User: The target is a bacterial mobilization protein: MRRRAVRIQVWVNNDENARLQASAKKSGLSQEGYIRSLINGYVPKAMPPPDYFALMRELHAIGNNLNQLAAKAHATGHLDRTAFQQEADHLRRAVQQIQQAVTAPEPRTEPQGNPNVHPP
The starting minibinder is: MKSLRLIQLENLLESVKYDSGTQRAIYDEFKDDDDEDDKEMTKAYKELMEDSKKLIKTLKEKIKKEKEQ

Here is the predicted structure of the unmutated complex.
């Protein structure tokens, strides 16, 4: 594999930089990797949308654990404070993940191709 | 003609609403405990209820936008 030996430098404005950073992040690529794909005539696809089914399974598992903890507390008269706090932390993280997933932009193919690029 | 994404969002909303009810039940069950450590736990569940309410609002807005497409 030939080491890359040519450096290209270009000035971009803030909007161009923001779009490049967002597109690379959505595709799971480094900034250089995303640019290189475009030069080669390929527009990288965005990562798949969040798996809402997996998020629902996580919520159901947490809810089941909480119901078991509550039932145990009623049956024994003893509140397992540490277990309830651990599930609260888990639930907080799950709610934050869902909030992020539902506020994320929907993936879309961006028109980034250059029709004059001739791949080898 | 309900898309799979809309079905998933509606089911997720119902799951969040159900878990919010569980958070409320835990808070109501143990809010009268005088132990300071139990107060910290019940405060955590009160805060979760508030966060879940915000998420429910966000989910309802996203579902509305999905139906309008």
């Amino acid at each position: 594999m030939r080491r890359r030996a040519v450096r290209i430098q270009v000035w971009v404005n803030n909007d161009e930089n923001a779009r490049l950073q967002a597109s690379a992040k959505k595709s799971g690529l480094s900034q250089e990797g995303y640019i290189r794909s475009l030069i080669n005539g390929y527009v990288p696809k965005a990562m798949p949308p969040p798996d809402y089914f997996a998020l629902m399974r996580e919520l159901h598992a947490i809810g089941n654990n909480l119901n078991q903890l509550a039932a145990k507390a009623h049956a024994t008269g003893h509140l397992d404070r540490t277990a309830f706090q651990q599930e609260a932390d888990h639930l907080r993280r799950a709610v934050q993940q869902i909030q992020q997933a539902v506020t994320a932009p929907e993936p879309r193919t961006e028109p980034q191709g250059n029709p004059n690029v001739h791949p080898p | 003609m309900k898309s799979l994404r809309l079905i998933q969002l509606e089911n997720l909303l119902e799951s969040v609403k159900y878990d919010s009810g569980t958070q409320r039940a835990i808070y109501d069950e143990f809010k009268d405990d005088d132990d300071e450590d139990d107060k910290e736990m019940t405060k955590a569940y009160k805060e979760l209820m508030e966060d879940s309410k915000k998420l429910i609002k966000t989910l309802k807005e996203k579902i509305k936008k999905e139906k309008e497409q």
Where do they meet?

Expert: The binder's two helices lie along a helical target surface, from Y52 and M56 past L66 to the loop at L79, then back through F84, V95 and V102. Charged target residues R81, R92 and E106 border it. All structures and effects here are computed predictions, with no binding measurements behind them.

User: Each step edits the parent, the best binder so far. Do L9I, Y18F and F30N make association less stable?

Expert: Yes, much less stable in the prediction, which cannot place the binder reliably. In the parent's first helix, L9 and Y18 only graze the target, while F30 rests on target L79. Trading that ring for a small polar amide is the likeliest cost.

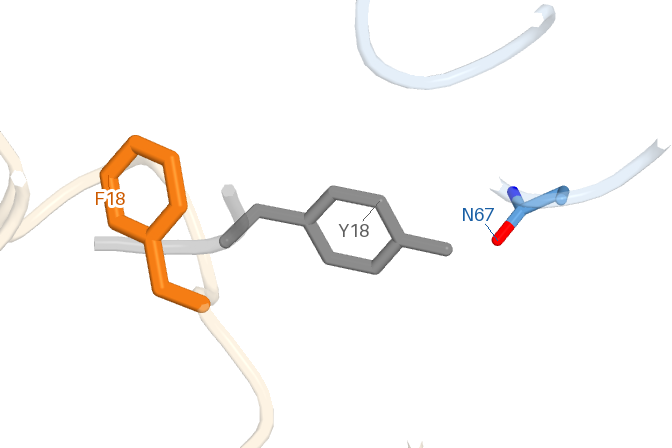
Y18F overlaid on the parent's pose near target N67, with the old side chain gray, the new orange and target residues blue. Each close-up shows one of several predicted models, with close polar atoms joined by dashes; only those that persist from model to model count as bonds in the text.

User: How do E29T, M41I and L48M affect recognition?

Expert: Predicted recognition suffers badly. The shorter T29 nearly loses target H74, and binder D35 loses its salt bridge to R81. In the second helix, I41 and M48 keep their hydrophobic partners, though possibly with a poorer fit.

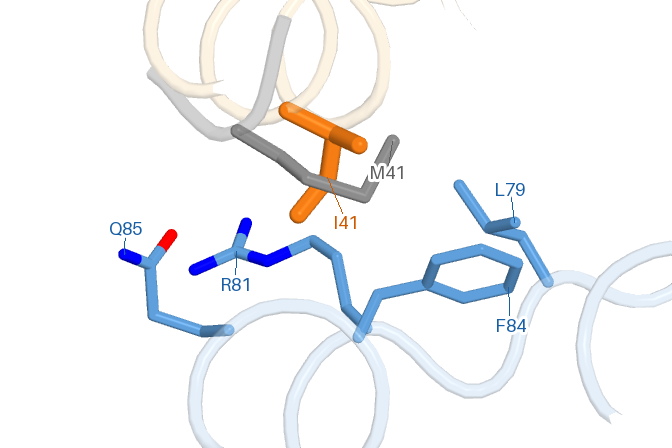
M41I beside target L79, R81 and F84.

User: Do Q8L, D38H and L55K push affinity up or down?

Expert: Sharply down, by prediction, with no dependable placement. The edits replace binder Q8, which meets target Y52, remove the acid pairing with target R81, and put a charge where leucine sits against target V95, I98 and Q99. Burying lysine there would probably be costly.

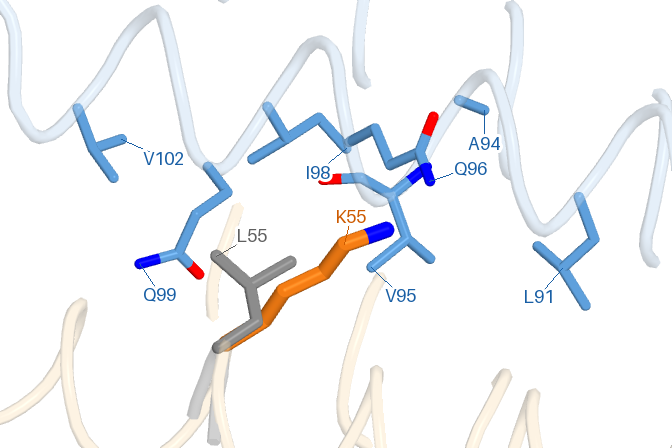
L55K overlaid on the parent's pose near target V95, I98 and Q99.

User: Does the N11M, I26F, L55I variant bind less well than the parent?

Expert: Yes, it is predicted to bind less well. The binder shifts, and position 26 leaves target L66 and F84 for N67, A70 and A71. M11 adds target F53 and I55 keeps leucine's partners, but binder T22, Q23 and E29 lose their contacts. No single edit can be blamed.

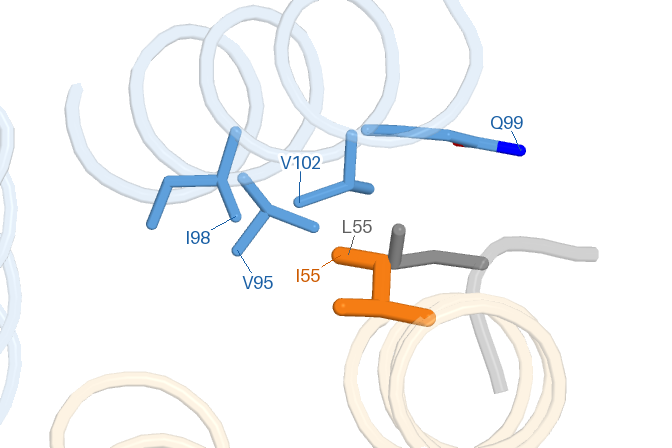
L55I against target V95, I98 and Q99.

User: Do E14K and D38A destabilise the association?

Expert: No, computed stability is about the same, and the parent stays. Position 14 has no lasting target contact either way. Binder positions 35 and 38 lose their salt bridges to target R81, but binder E40 forms one, perhaps compensating.

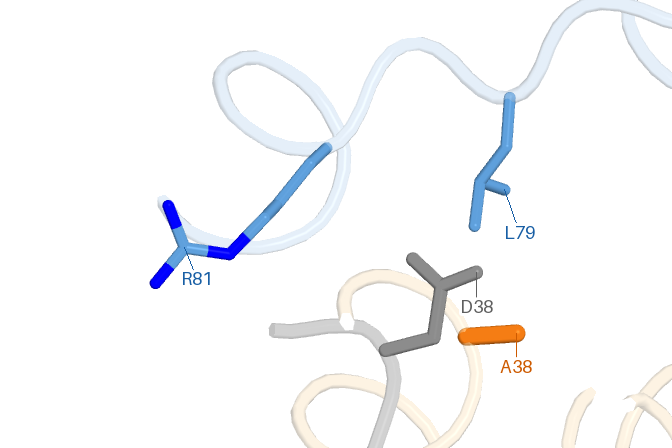
D38A near target L79 and R81.

User: What happens to recognition with Y18R and Q23Y?

Expert: It is predicted to suffer greatly, leaving the binding position uncertain. In the parent, Y18 only brushes target N67, while Q23 touches target L91. A bulky ring at 23 might crowd the interface.

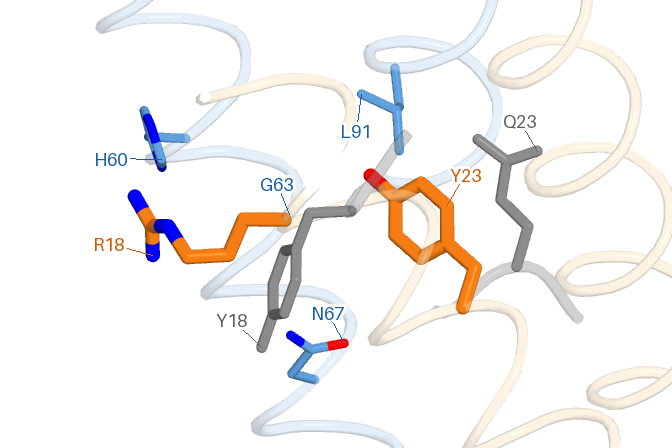
Y18R and Q23Y with target H60, N67 and L91.

User: Which way do D19G and L55A move affinity?

Expert: Far down in the model, with no trustworthy arrangement. Glycine removes the side chain touching target L59 and tends to loosen helices. Alanine probably cannot fill leucine's place against target V95 and I98.

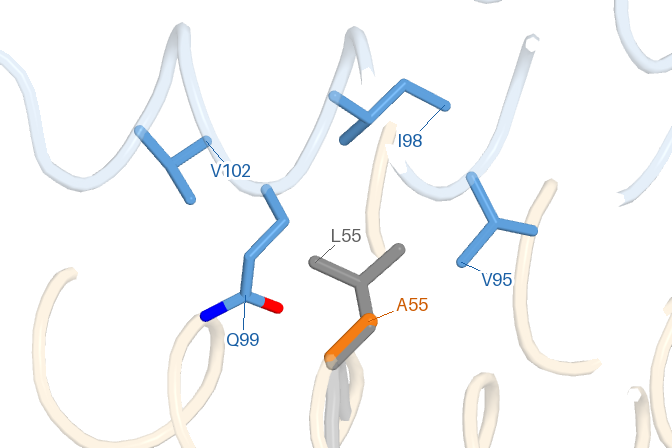
L55A overlaid on the parent's pose near target V95, I98 and Q99.

User: Does the Q8L, E40D variant bind less well?

Expert: Yes, far less well by prediction, and its placement is unresolved. The parent's Q8 lies against target Y52, while E40 just skims target Q85. Losing a polar group and shortening an acid both look mild, so the contacts leave this unexplained.

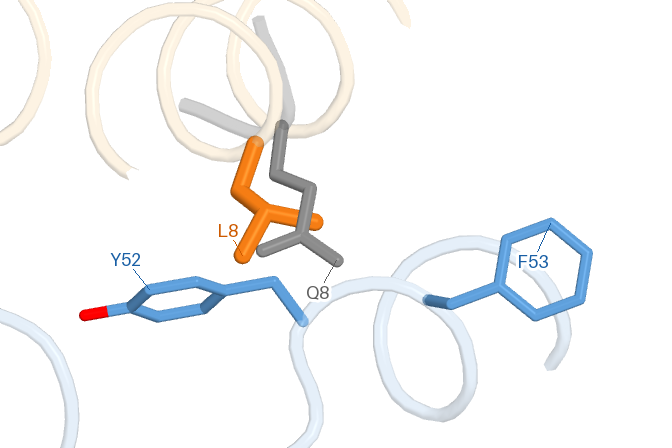
Q8L overlaid on the parent's pose beside target Y52 and F53.

User: Do I26Y, E36D and L59I make association less stable?

Expert: No, predicted association becomes much more stable, and this is the new parent. The binder shifts: Y26 leaves target L66 and F84 to cover N67 and A70, and binder F30 settles on A70 and H74. An exposed alanine plausibly leaves room for flat rings. D36 gains a backbone hydrogen bond with target R81, binder D19 bonds to target H60, and I59 keeps target V102. The edits share the credit.

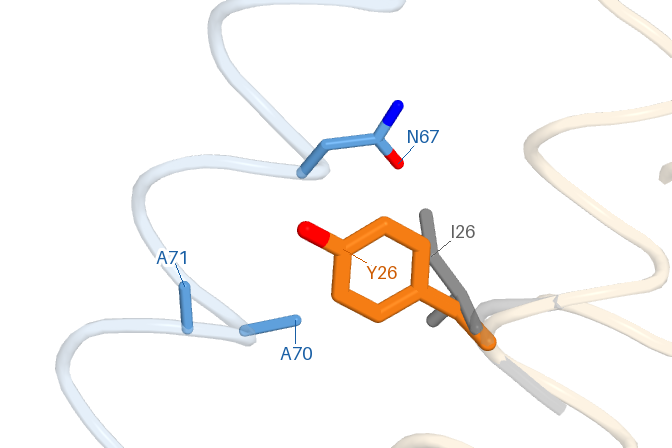
I26Y near target N67, A70 and A71, with the old binder overlaid on the new pose.

User: How does recognition respond to E40R and I59V?

Expert: It suffers heavily in the prediction. Position 40 gives up target L79 and brings a positive charge close to target R81, which likely repels it. V59 still reaches target V102, with a smaller side chain.

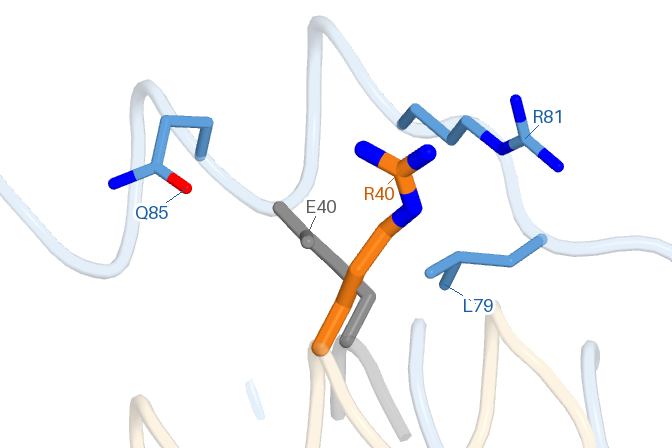
E40R near target L79 and R81.

User: Do M41F and L55R raise or lower affinity?

Expert: They lower predicted affinity steeply, and no reliable complex emerges. The flexible M41 fits among target A70, A73, L79 and F84, where a rigid ring may not. Arginine brings charge to the hydrophobic patch at target V95 and I98.

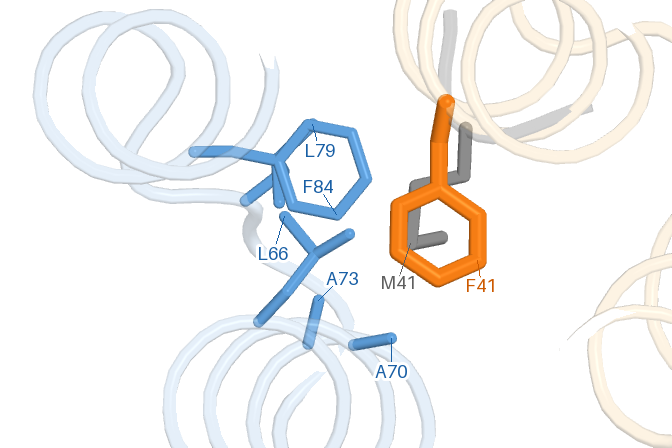
M41F overlaid on the parent's pose among target A70, A73, L79 and F84.

User: Is the D19A, E40K variant a weaker binder?

Expert: Yes, much weaker as modelled. A19 keeps target L59 but cannot hydrogen bond to H60, and K40 lets go of target L79. The binder shifts, and its D37 loses both L79 and R81. Positive charge near that arginine is again a suspect.

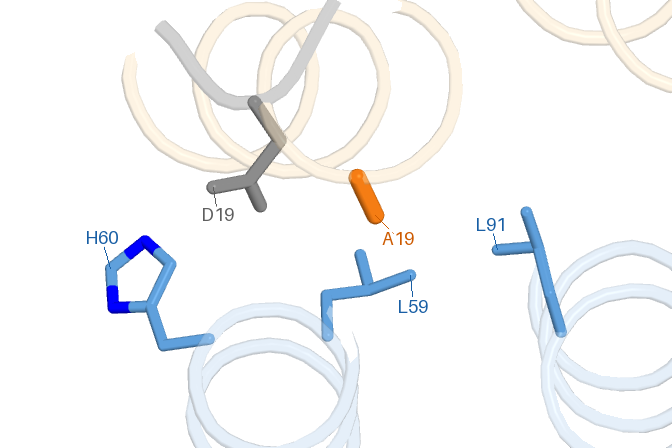
D19A beside target L59 and H60.

User: Do L4K and Y26F make association less stable?

Expert: No, predicted stability is about the same, so the parent stands. Position 4 stays clear of the target, and F26 covers target N67 and A70 as tyrosine does. The hydroxyl seems dispensable.

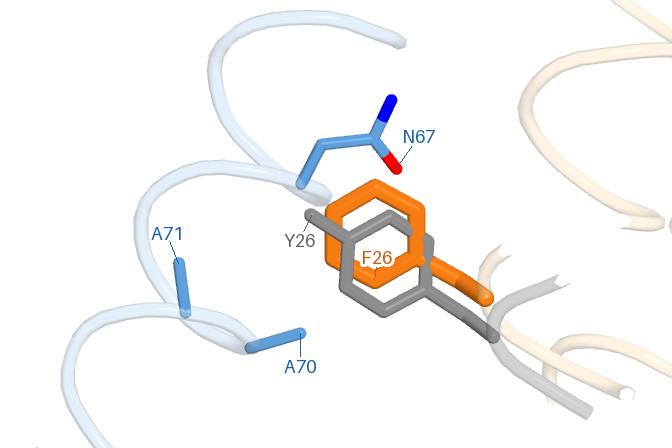
Y26F over target N67, A70 and A71.

User: What do D19Q, F30Y and E47W do to recognition?

Expert: Modelled recognition suffers. Q19 preserves the contacts with target L59 and H60, but Y30 keeps H74 while losing A70. W47 leans on target A88 and R92, sacrificing the salt bridge to R92. Either loss could matter.

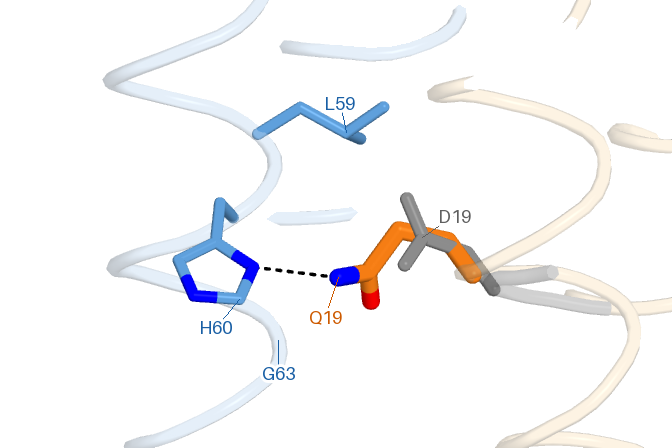
D19Q beside target L59 and H60.

User: Do Q8L and T22A push affinity up or down?

Expert: Far down, according to the prediction. The binder shifts, with position 8 moving from the edge of target Y52 onto F53, and alanine cannot make threonine's hydrogen bond to target N67. Q8L has accompanied large setbacks before, but never appears alone.

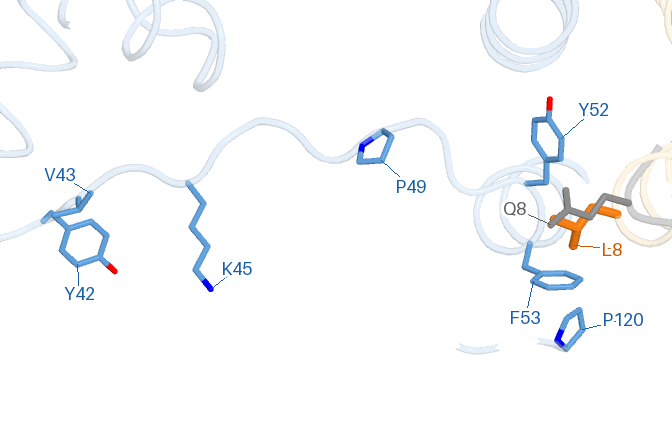
Q8L near target P49, Y52 and F53.

User: Does the L12V, E40F variant bind less well than the parent?

Expert: No, it is predicted to bind better, and becomes the parent. F40 extends glutamate's contact with target L79 to R81 and F84; a ring can cover hydrophobic surface and lie against arginine without repulsion. V12 keeps target M56 and trades I98 for Y52, while binder L9 reaches V102. Binder D19 loses its bond to H60, suggesting that bond is optional. Either edit may drive the gain.

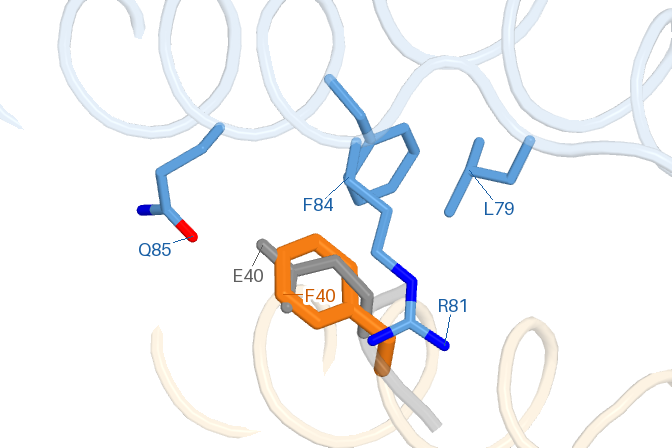
E40F against target L79, R81 and F84.

User: Do Q8R, F40L and E47M make association less stable?

Expert: Yes, less stable as computed. R8 still meets target Y52, but the smaller L40 loses target L79, and M47 touches target R92 without a salt bridge. Binder T22 also loses its bond to target N67. The cost may be shared.

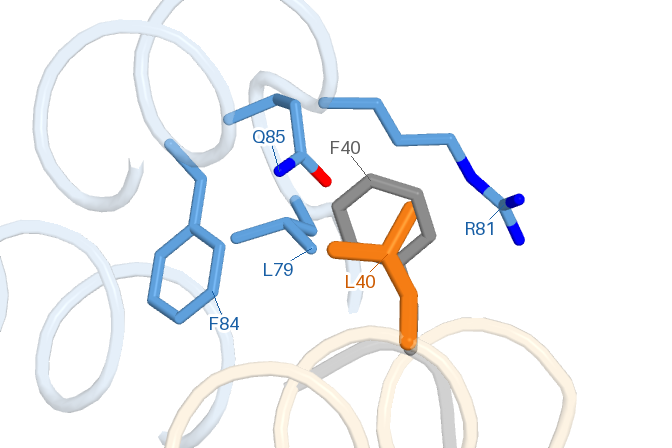
F40L near target L79, R81 and F84, with the old binder overlaid on the new pose.

User: Which design is best overall?

Expert: The one carrying L12V, I26Y, E36D, E40F and L59I, with a confident interface and far better predicted binding than the start: MKSLRLIQLENVLESVKYDSGTQRAYYDEFKDDDDDDDKFMTKAYKELMEDSKKLIKTIKEKIKKEKEQ

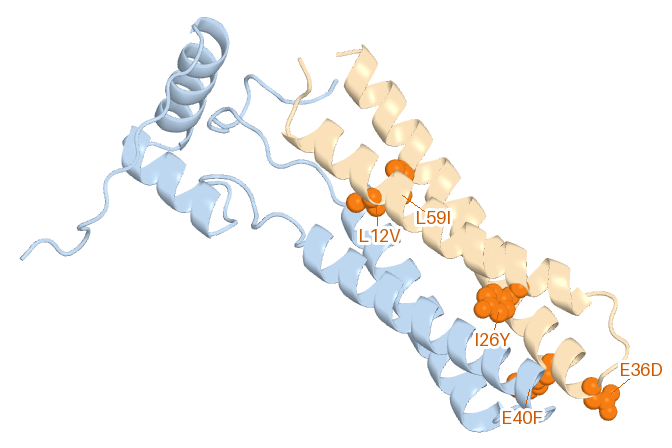
The final complex, with the target pale blue, the binder pale orange and changed side chains as orange spheres.

User: What does this target want from a binder?

Expert: The predictions favor aromatic rings at binder positions 26 and 30, over target A70, and at 40, against target L79, R81 and F84. Binder M41, Y45, L48, L55 and I59 supply a hydrophobic strip running from target L79 to V102, while V12 covers Y52 and M56. Around it, binder T22 hydrogen bonds to N67, and salt bridges join binder D37 to R81, E47 and D51 to R92, and R5 to E106.

They disfavor positive charge at binder position 40, charged or tiny side chains at 55, and replacing Q8, F30, M41 or E47. Since every step combines edits, each preference remains an inference.